A helix faced with glycine, alanine and serine gives an antibody little to grip: small side chains offer scant surface to bury, and polar groups need partners once water is displaced. That was the problem posed by this site on a possible transcriptional regulator from Rhodococcus. All structures and outcomes described here were model predictions, and none came from an experiment.

Target sequence: MTRRKCHGHTLGRTSIGFDATAAATIREHRLEACRQAMVAPRNTPRSLTDIATQFGFVDLSVFSGAFTATHGISPSRYREQHR

Starting antibody Fv: VH: EVQLVESGGGLVQPGGSLRLSCAASGYTLDYYFMNWVRQAPGKGLEWVGMIYPANNVKRYNQKFKDRFTISVDKSKNTLYLQMNSLRAEDTAVYYCARQDFDGDIISRIYWGQGTLVTVSS VL: DIQMTQSPSSLSASVGDRVTITCRASKTVFNDLAWYQQKPGKAPKLLIYSASSLQSGVPSRFSGSGSGTDFTLTISSLQPEDFATYYCQQFDQFPYTFGQGTKVEIK

Predicted structure:
């Protein structure tokens, strides 16, 4: 395993940025999945905690912070607006 | 113990620039709204903006959007406010404030002591 | 932006008085409202969050009520340490605006 085009050195400091960018993209996809689950039609609404944990957020507080920063209003306000 | 300590205030001429710091201890910044709030002498409180460090999302009062920039340095656990094109009306005490979440509810807000910026012509 | 309007701008009261301060939002902020106390030269201190929840360590003579657009801070029996300026702030949507403040002075 040497400095090949697909590993290591061609990617130097870029591969560090790549790892951080990949993590950010995964978080963004999880946030969007939560958003879609929050507004999906259901007979009984799912709890925000269950949605958040289903998509890999540690707890509702971490989800709420990320969601509110991104969307400008809280998850519960967002869901109410999209009833 | 949670502490927020602002610094970097001082006297600056109109049109000048200044960077304020808010050093946080007792916690890491990642999962809190880190806010800047200002108060002109004898006046009320005015929200400047915030950053959510975990995803680097920033929100500003439109009044300041083109002149002020909020940032964090996670390695120093420090929040910054870069202020450019300063005017006399920017004279104020500047506070940083940490905003907690308990689920979907804002439950606690911790304030620093403030740092005074004086913009004098 | 949501405008927060406090009434009154100032008031004079005696120790033992019941003091009522109002805050009105230009749009509903649901229950996403906090009340602060500020003394000269000091940072604001949180009294009430979520419209009516008393912050730990705050005396029970402070209470908050209301929802939607109309909110009230009540001090049931004013004490000497309560002479200060009081602010409301909404957290429903950015920018997180404050009311203009209410100064409570000794009569």
């Amino acid at each position: 395993m040497t400095r090949r085009k697909c590993h290591g050195h061609t990617l130097g400091r870029t591969s560090i940025g790549f790892d951080a960018t990949a993590a950010a993209t995964i978080r963004e996809h999880r946030l969007e999945a939560c958003r879609q689950a929050m507004v999906a039609p259901r007979n009984t609404p799912r709890s925000l905690t269950d949605i958040a944990t289903q998509f890999g957020f540690v707890d509702l507080s971490v989800f709420s912070g990320a969601f509110t920063a991104t969307h400008g209003i809280s998850p519960s306000r967002y869901r109410e607006q999209h009833r | 113990e949670v502490q927020l300590v602002e610094s970097g205030g001082g006297l600056v001429q109109p049109g000048g620039s200044l960077r304020l710091s808010c050093a946080a201890s007792g916690y890491t910044l990642d999962y809190y709204f880190m806010n800047w709030v200002r108060q002109a002498p004898g006046k009320g409180l005015e929200w400047v903006g915030m950053i959510y460090p975990a995803n680097n999302v920033k929100r500003y009062n439109q009044k300041f959007k083109d002149r002020f920039t909020i940032s964090v340095d996670k390695s120093k656990n420090t929040l910054y406010l870069q202020m450019n094109s300063l005017r006399a009306e920017d004279t104020a005490v500047y506070y940083c404030a940490r905003q907690d979440f308990d689920g979907d509810i804002i439950s606690r807000i911790y304030w620093g002591q403030g740092t005074l910026v004086t913009v004098s012509s | 932006d949501i405008q927060m309007t406090q009434s009154p701008s100032s008031l004079s009261a005696s120790v033992g008085d019941r003091v009522t301060i109002t805050c009105r939002a230009s749009k509903t902020v649901f229950n996403d409202l906090a009340w602060y106390q500020q003394k000269p030269g000091k940072a604001p201190k949180l009294l009430i969050y979520s419209a009516s929840s008393l912050q730990s360590g705050v005396p029970s003579r402070f209470s908050g009520s209301g929802s939607g657009t109309d909110f009230t801070l009540t001090i049931s029996s004013l004490q000497p340490e309560d002479f200060a300026t009081y602010y409301c702030q909404q957290f429903d949507q950015f920018p997180y605006t404050f009311g203009q403040g209410t100064k409570v002075e000794i009569k």

Numbering is sequential along each chain and follows no antibody scheme. Initially, heavy-chain Tyr31, Phe33, Tyr52, Val57 and Phe101 covered the target helix from Ser61 to Ala69, while the light chain reached target Thr68, Gly72 and Arg77. Each step was compared with the baseline, the best design up to that point.

The first step changed heavy-chain asparagine 55 to serine, which was predicted to be tolerated, without benefit. In CDR-H2, Asn55 had only grazed target Ala66, Ala69 and Thr70, so there was probably little to lose when serine made no lasting contact. Light-chain Phe30 picked up a contact with target Glu80, but the baseline stayed as it was.

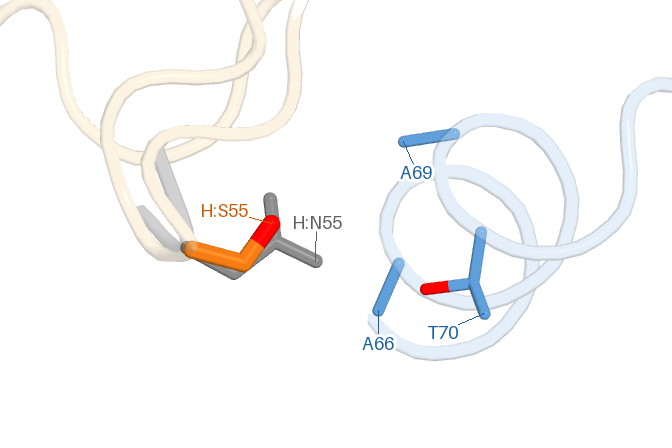
Heavy-chain asparagine 55 to serine, with the old side chain gray, the new one orange, and target Ala66, Ala69 and Thr70 blue. Only one of the repeated predictions is pictured each time, with dashes for its possible hydrogen bonds; the text follows the consensus of the predictions, so the two can differ.

Changing light-chain phenylalanine 94 to glutamine and tyrosine 96 to serine gave a far poorer predicted binder. In CDR-L3, Phe94 had rested against target Thr68 and Gly72, and Tyr96 had brushed Thr68. The variant could not be placed reliably on the target. Losing two aromatic rings may have removed a flat packing surface, though neither change was tested alone.

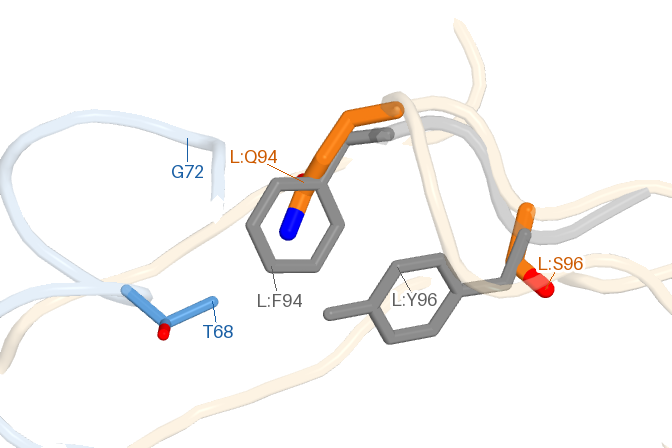
Light-chain phenylalanine 94 to glutamine and tyrosine 96 to serine, laid onto the earlier pose beside target Thr68 and Gly72.

With heavy-chain aspartate 104 changed to glutamate, the design was predicted to bind better and became the baseline. In CDR-H3, Asp104 had hydrogen bonded to target Ser64, Ser74 and Ser76 and lain against Pro75. Glutamate gave up the bonds to Ser64 and Ser74, kept those to the side chain and backbone of Ser76, and packed against Leu60, Pro75 and Ser76. Its extra methylene apparently added useful nonpolar contact while preserving the charge.

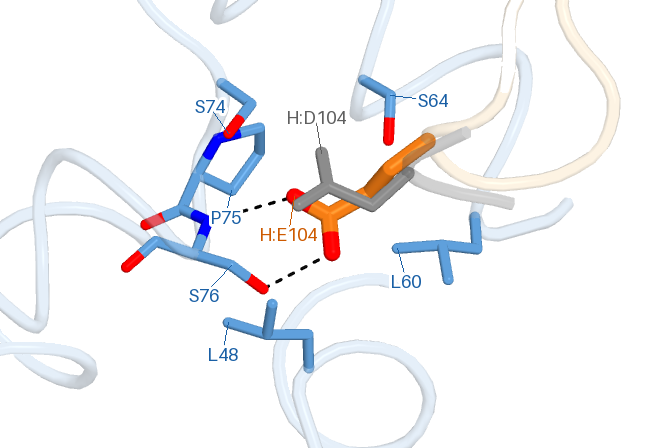
Heavy-chain aspartate 104 to glutamate among target Leu60, Ser64, Ser74, Pro75 and Ser76.

Heavy-chain arginine 59 to lysine underperformed in silico and was dropped. From CDR-H2, Arg59 had hydrogen bonded to the backbone of target Ala69 and Thr70, near the helix end, whereas lysine hardly reached them. Since both residues are positive, the reach and multiple hydrogen-bond donors of arginine probably mattered more than charge alone.

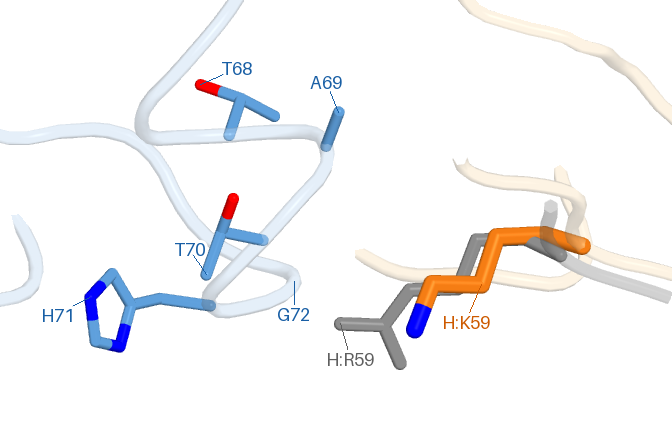
Heavy-chain arginine 59 to lysine beside target Thr68 through Gly72.

The next step paired heavy-chain glycine 103 to alanine with light-chain aspartate 92 to histidine, and was predicted to be severely damaging. In the baseline, the Gly103 backbone bonded to target Ser61 and Ser64, and Asp92 in CDR-L3 formed a salt bridge with target Arg77. No dependable binding arrangement emerged for the variant. The added methyl could have crowded CDR-H3, the lost charge could have loosened the hold on Arg77, or both.

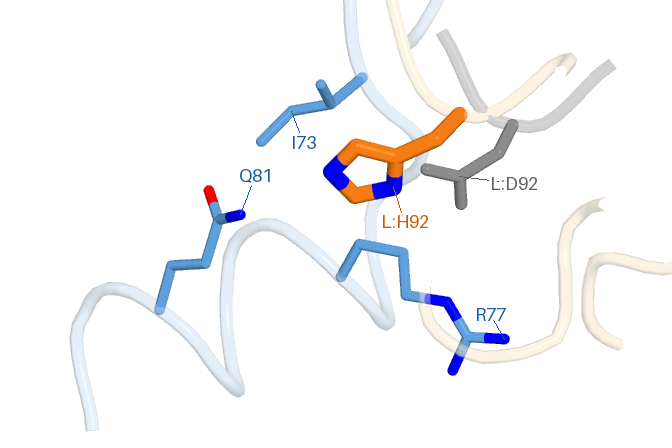
Light-chain aspartate 92 to histidine near target Ile73, Arg77 and Gln81.

Heavy-chain arginine 59 to leucine, together with light-chain tyrosine 96 to phenylalanine, was predicted to bind much worse. The position of the antibody became uncertain. Leucine cannot donate the hydrogen bonds that arginine made to target Ala69 and Thr70, a plausible cause given the lysine result. However, the lost hydroxyl of Tyr96, a residue at the fringe of target Thr68, could also have mattered.

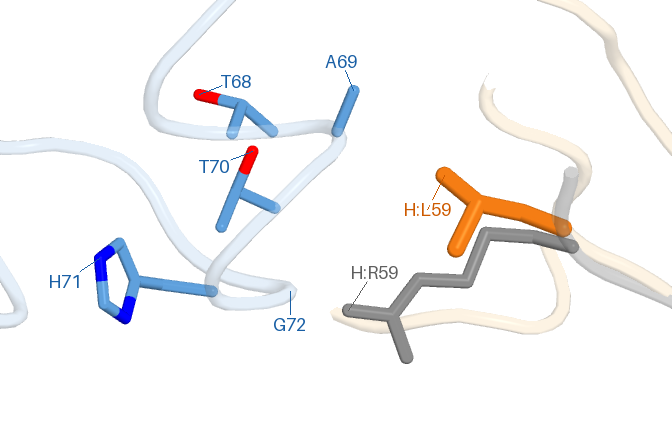
Heavy-chain arginine 59 to leucine, superimposed on the earlier pose near target Ala69 and Thr70.

A variant combining heavy-chain valine 57 to isoleucine, heavy-chain arginine 59 to tryptophan and light-chain tyrosine 96 to leucine underperformed badly in silico. Val57 had sat against target Ala69, beside the backbone bonds of Arg59, and Tyr96 had skimmed target Thr68. With no trustworthy pose, the new contacts could not be read. Losing arginine while adding bulk may have spoiled the fit at the helix end, but the three effects were inseparable.

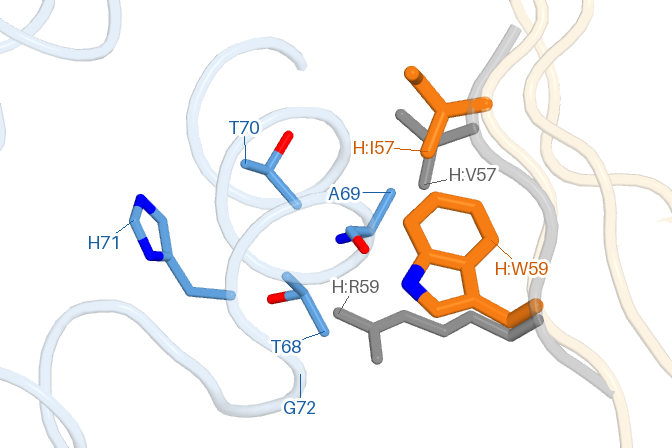
Heavy-chain arginine 59 to tryptophan and valine 57 to isoleucine, overlaid on the earlier pose by target Thr68 through Gly72.

Heavy-chain asparagine 55 to leucine and light-chain phenylalanine 30 to tyrosine together made a better predicted binder, and both were carried forward. Asn55, which in this baseline hydrogen bonded to target Thr70, gave way to a leucine lying against target Arg27 and Ala66. In CDR-L1, Tyr30 kept the contact with target Arg77 and extended to Glu80. Leucine is suited to an alanine methyl and the aliphatic stem of arginine, but either change could have supplied the gain.

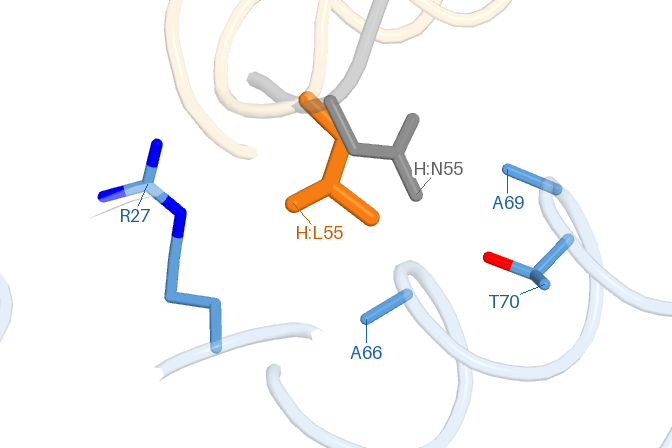
Heavy-chain asparagine 55 to leucine with target Arg27, Ala66, Ala69 and Thr70.

Changing heavy-chain glycine 103 to serine was predicted to be damaging, so glycine stayed. Serine preserved the backbone bonds to target Ser61 and Ser64 and even added contact with Leu60. The contacts therefore did not explain the loss; perhaps the loop preferred a conformation more accessible to glycine.

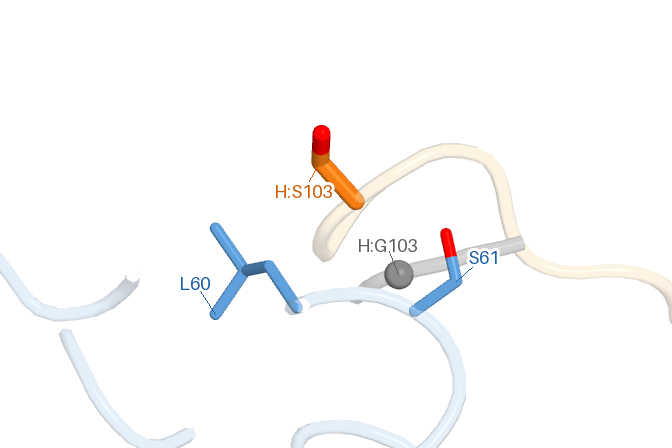
Heavy-chain glycine 103 to serine next to target Leu60 and Ser61.

Heavy-chain valine 57 to threonine with light-chain tyrosine 30 to serine was predicted to bind about as well as the baseline, and was not retained. Threonine, similar in shape to valine, still met target Ala69. Ser30 lost target Glu80 but kept Arg77, which gained a backbone hydrogen bond with light-chain Thr28. A ring at light-chain position 30 seemed dispensable, at least in this pairing.

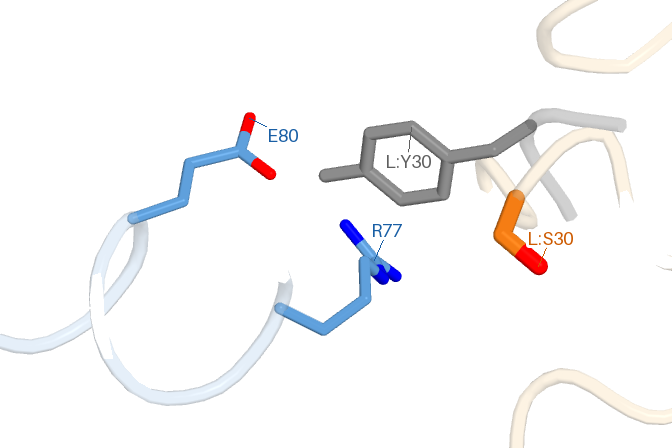
Light-chain tyrosine 30 to serine beside target Arg77 and Glu80.

Another step changed heavy-chain phenylalanine 33 to tryptophan, heavy-chain glutamate 104 to threonine and light-chain phenylalanine 94 to histidine, producing a much poorer predicted binder. Phe33 in CDR-H1 had covered target Gly65, Thr68 and Ala69, Glu104 had held target Ser76, and Phe94 had reached target Thr68 and Gly72. The variant had no well-defined placement. A larger ring, a shorter uncharged side chain and a more polar ring may each have disturbed a separate patch.

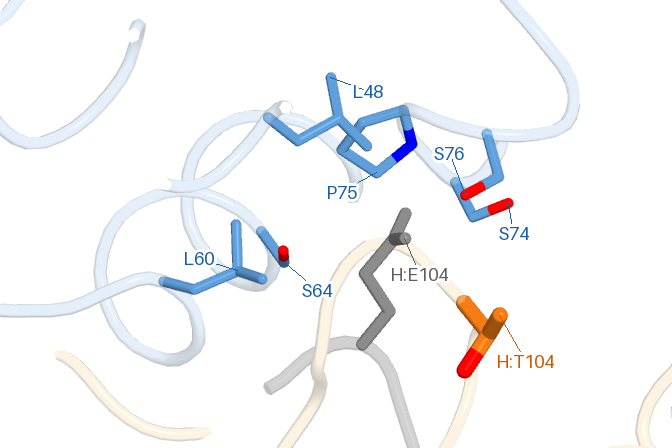
Heavy-chain glutamate 104 to threonine among target Leu60, Pro75 and Ser76.

Light-chain aspartate 92 to histidine plus phenylalanine 94 to isoleucine was predicted to bind far worse. The salt bridge from Asp92 to target Arg77 and the ring contact with target Thr68 and Gly72 disappeared as the antibody adopted a different pose. His92 now lay against target Arg13, and Ile94 only glanced off target Ile16. The shift suggested that one or both original residues helped to orient the antibody.

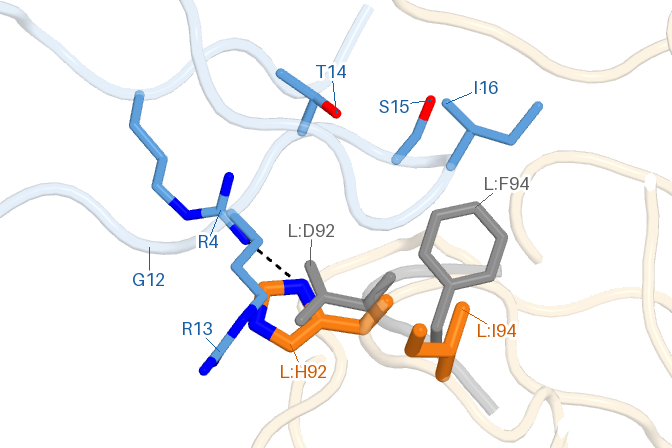
Light-chain aspartate 92 to histidine and phenylalanine 94 to isoleucine, with the old binder laid onto the new pose near target Arg13 and Ile16.

Light-chain valine 29 to isoleucine performed about the same in silico, and valine was kept. Neither side chain at this CDR-L1 position made a persistent contact with the target, consistent with the lack of effect.

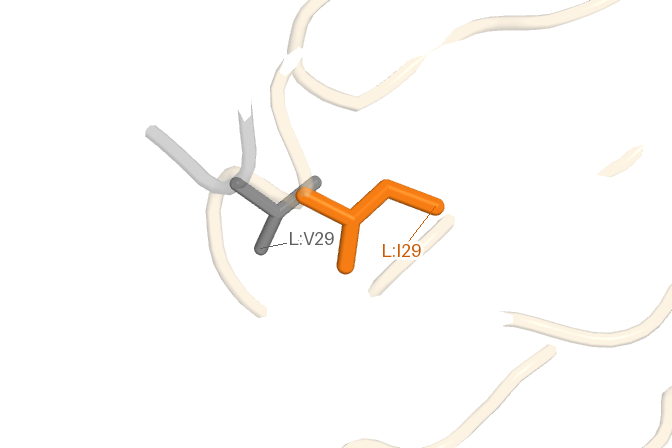
Light-chain valine 29 to isoleucine, with no target residue near enough to draw.

Three heavy-chain changes, leucine 29 to phenylalanine, alanine 54 to serine and isoleucine 109 to valine, jointly outperformed the baseline in silico and were adopted. Positions 29 in CDR-H1 and 109 in CDR-H3 had no stable target contact before or after, and position 54 in CDR-H2 kept its backbone hydrogen bond to target Arg27. Heavy-chain framework Lys74 came near Arg27, an ordinarily unfavorable meeting of like charges. These contacts did not account for the gain, which may have come from subtle loop adjustments.

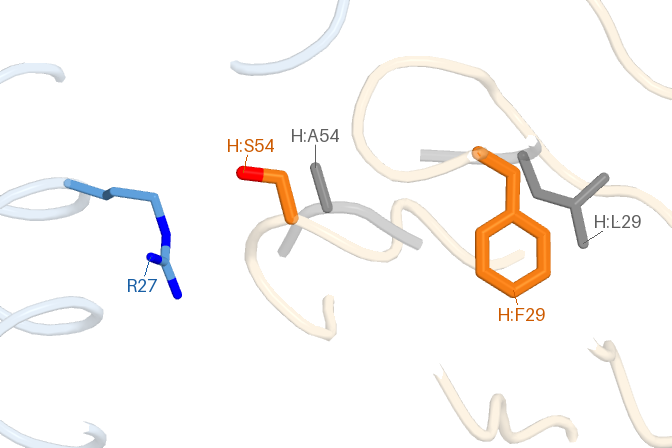
Heavy-chain alanine 54 to serine and leucine 29 to phenylalanine, shown with target Arg27.

Combining heavy-chain phenylalanine 33 to tryptophan, heavy-chain aspartate 102 to asparagine and light-chain aspartate 92 to leucine was predicted to be highly damaging. Phe33 had lain over target Gly65, Thr68 and Ala69, Asp102 in CDR-H3 had scarcely met target Ser61, and Asp92 had paired with target Arg77. No credible pose remained. Crowding at the helix and loss of the salt bridge were both plausible causes, though neither was isolated.

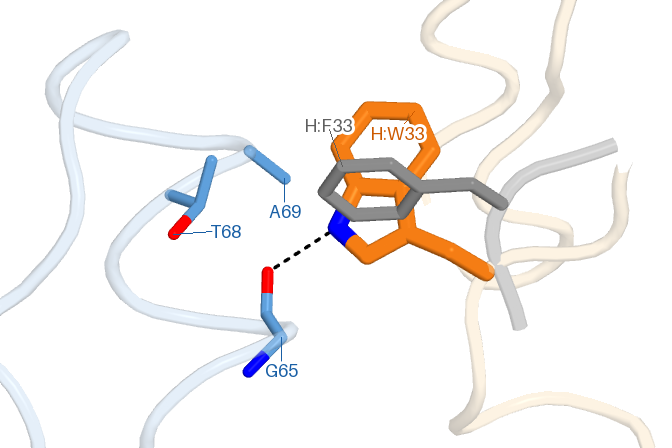
Heavy-chain phenylalanine 33 to tryptophan by target Gly65, Thr68 and Ala69.

The best design overall carried heavy-chain Phe29, Ser54, Leu55, Glu104 and Val109 with light-chain Tyr30. It was a far better predicted binder than the start, and its interface was modelled with confidence.

Its sequence was: VH: EVQLVESGGGLVQPGGSLRLSCAASGYTFDYYFMNWVRQAPGKGLEWVGMIYPSLNVKRYNQKFKDRFTISVDKSKNTLYLQMNSLRAEDTAVYYCARQDFDGEIISRVYWGQGTLVTVSS VL: DIQMTQSPSSLSASVGDRVTITCRASKTVYNDLAWYQQKPGKAPKLLIYSASSLQSGVPSRFSGSGSGTDFTLTISSLQPEDFATYYCQQFDQFPYTFGQGTKVEIK

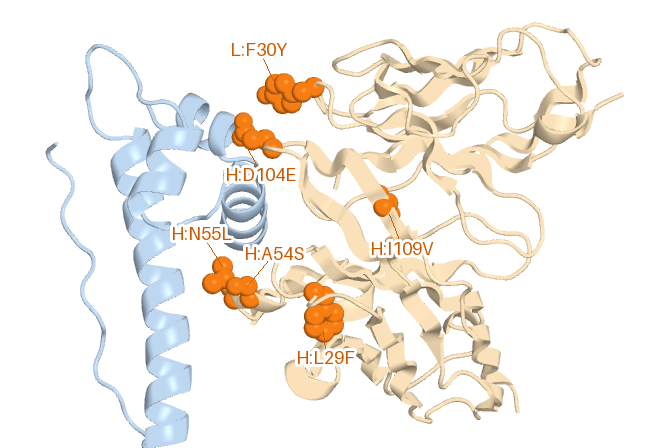
The whole final complex, with the target pale blue, the binder pale orange and side chains that differ from the start as orange spheres.

The predictions favored aromatic cover for the small residues of the target helix, supplied by heavy-chain Tyr31, Phe33, Tyr52 and Phe101, with light-chain Phe94 over target Gly72. Single changes gave the firmest lessons, all in the heavy chain: arginine at 59 for the backbone of target Ala69 and Thr70, glycine at 103 beside target Ser61 and Ser64, and glutamate at 104 to bond with target Ser76 while reaching Leu60. The favored design also set heavy-chain Leu55 against target Arg27 and Ala66, and met target Arg77 with two acids, light-chain Asp32 and Asp92.

Heavy-chain positions 55 and 57 and light-chain positions 29 and 30 appeared to allow some variation. The predictions argued against replacing heavy-chain Arg59 or adding a side chain at heavy-chain Gly103. On the weaker evidence of combined changes, they also disfavored enlarging heavy-chain Phe33, neutralizing light-chain Asp92, and replacing light-chain Phe94 or Tyr96.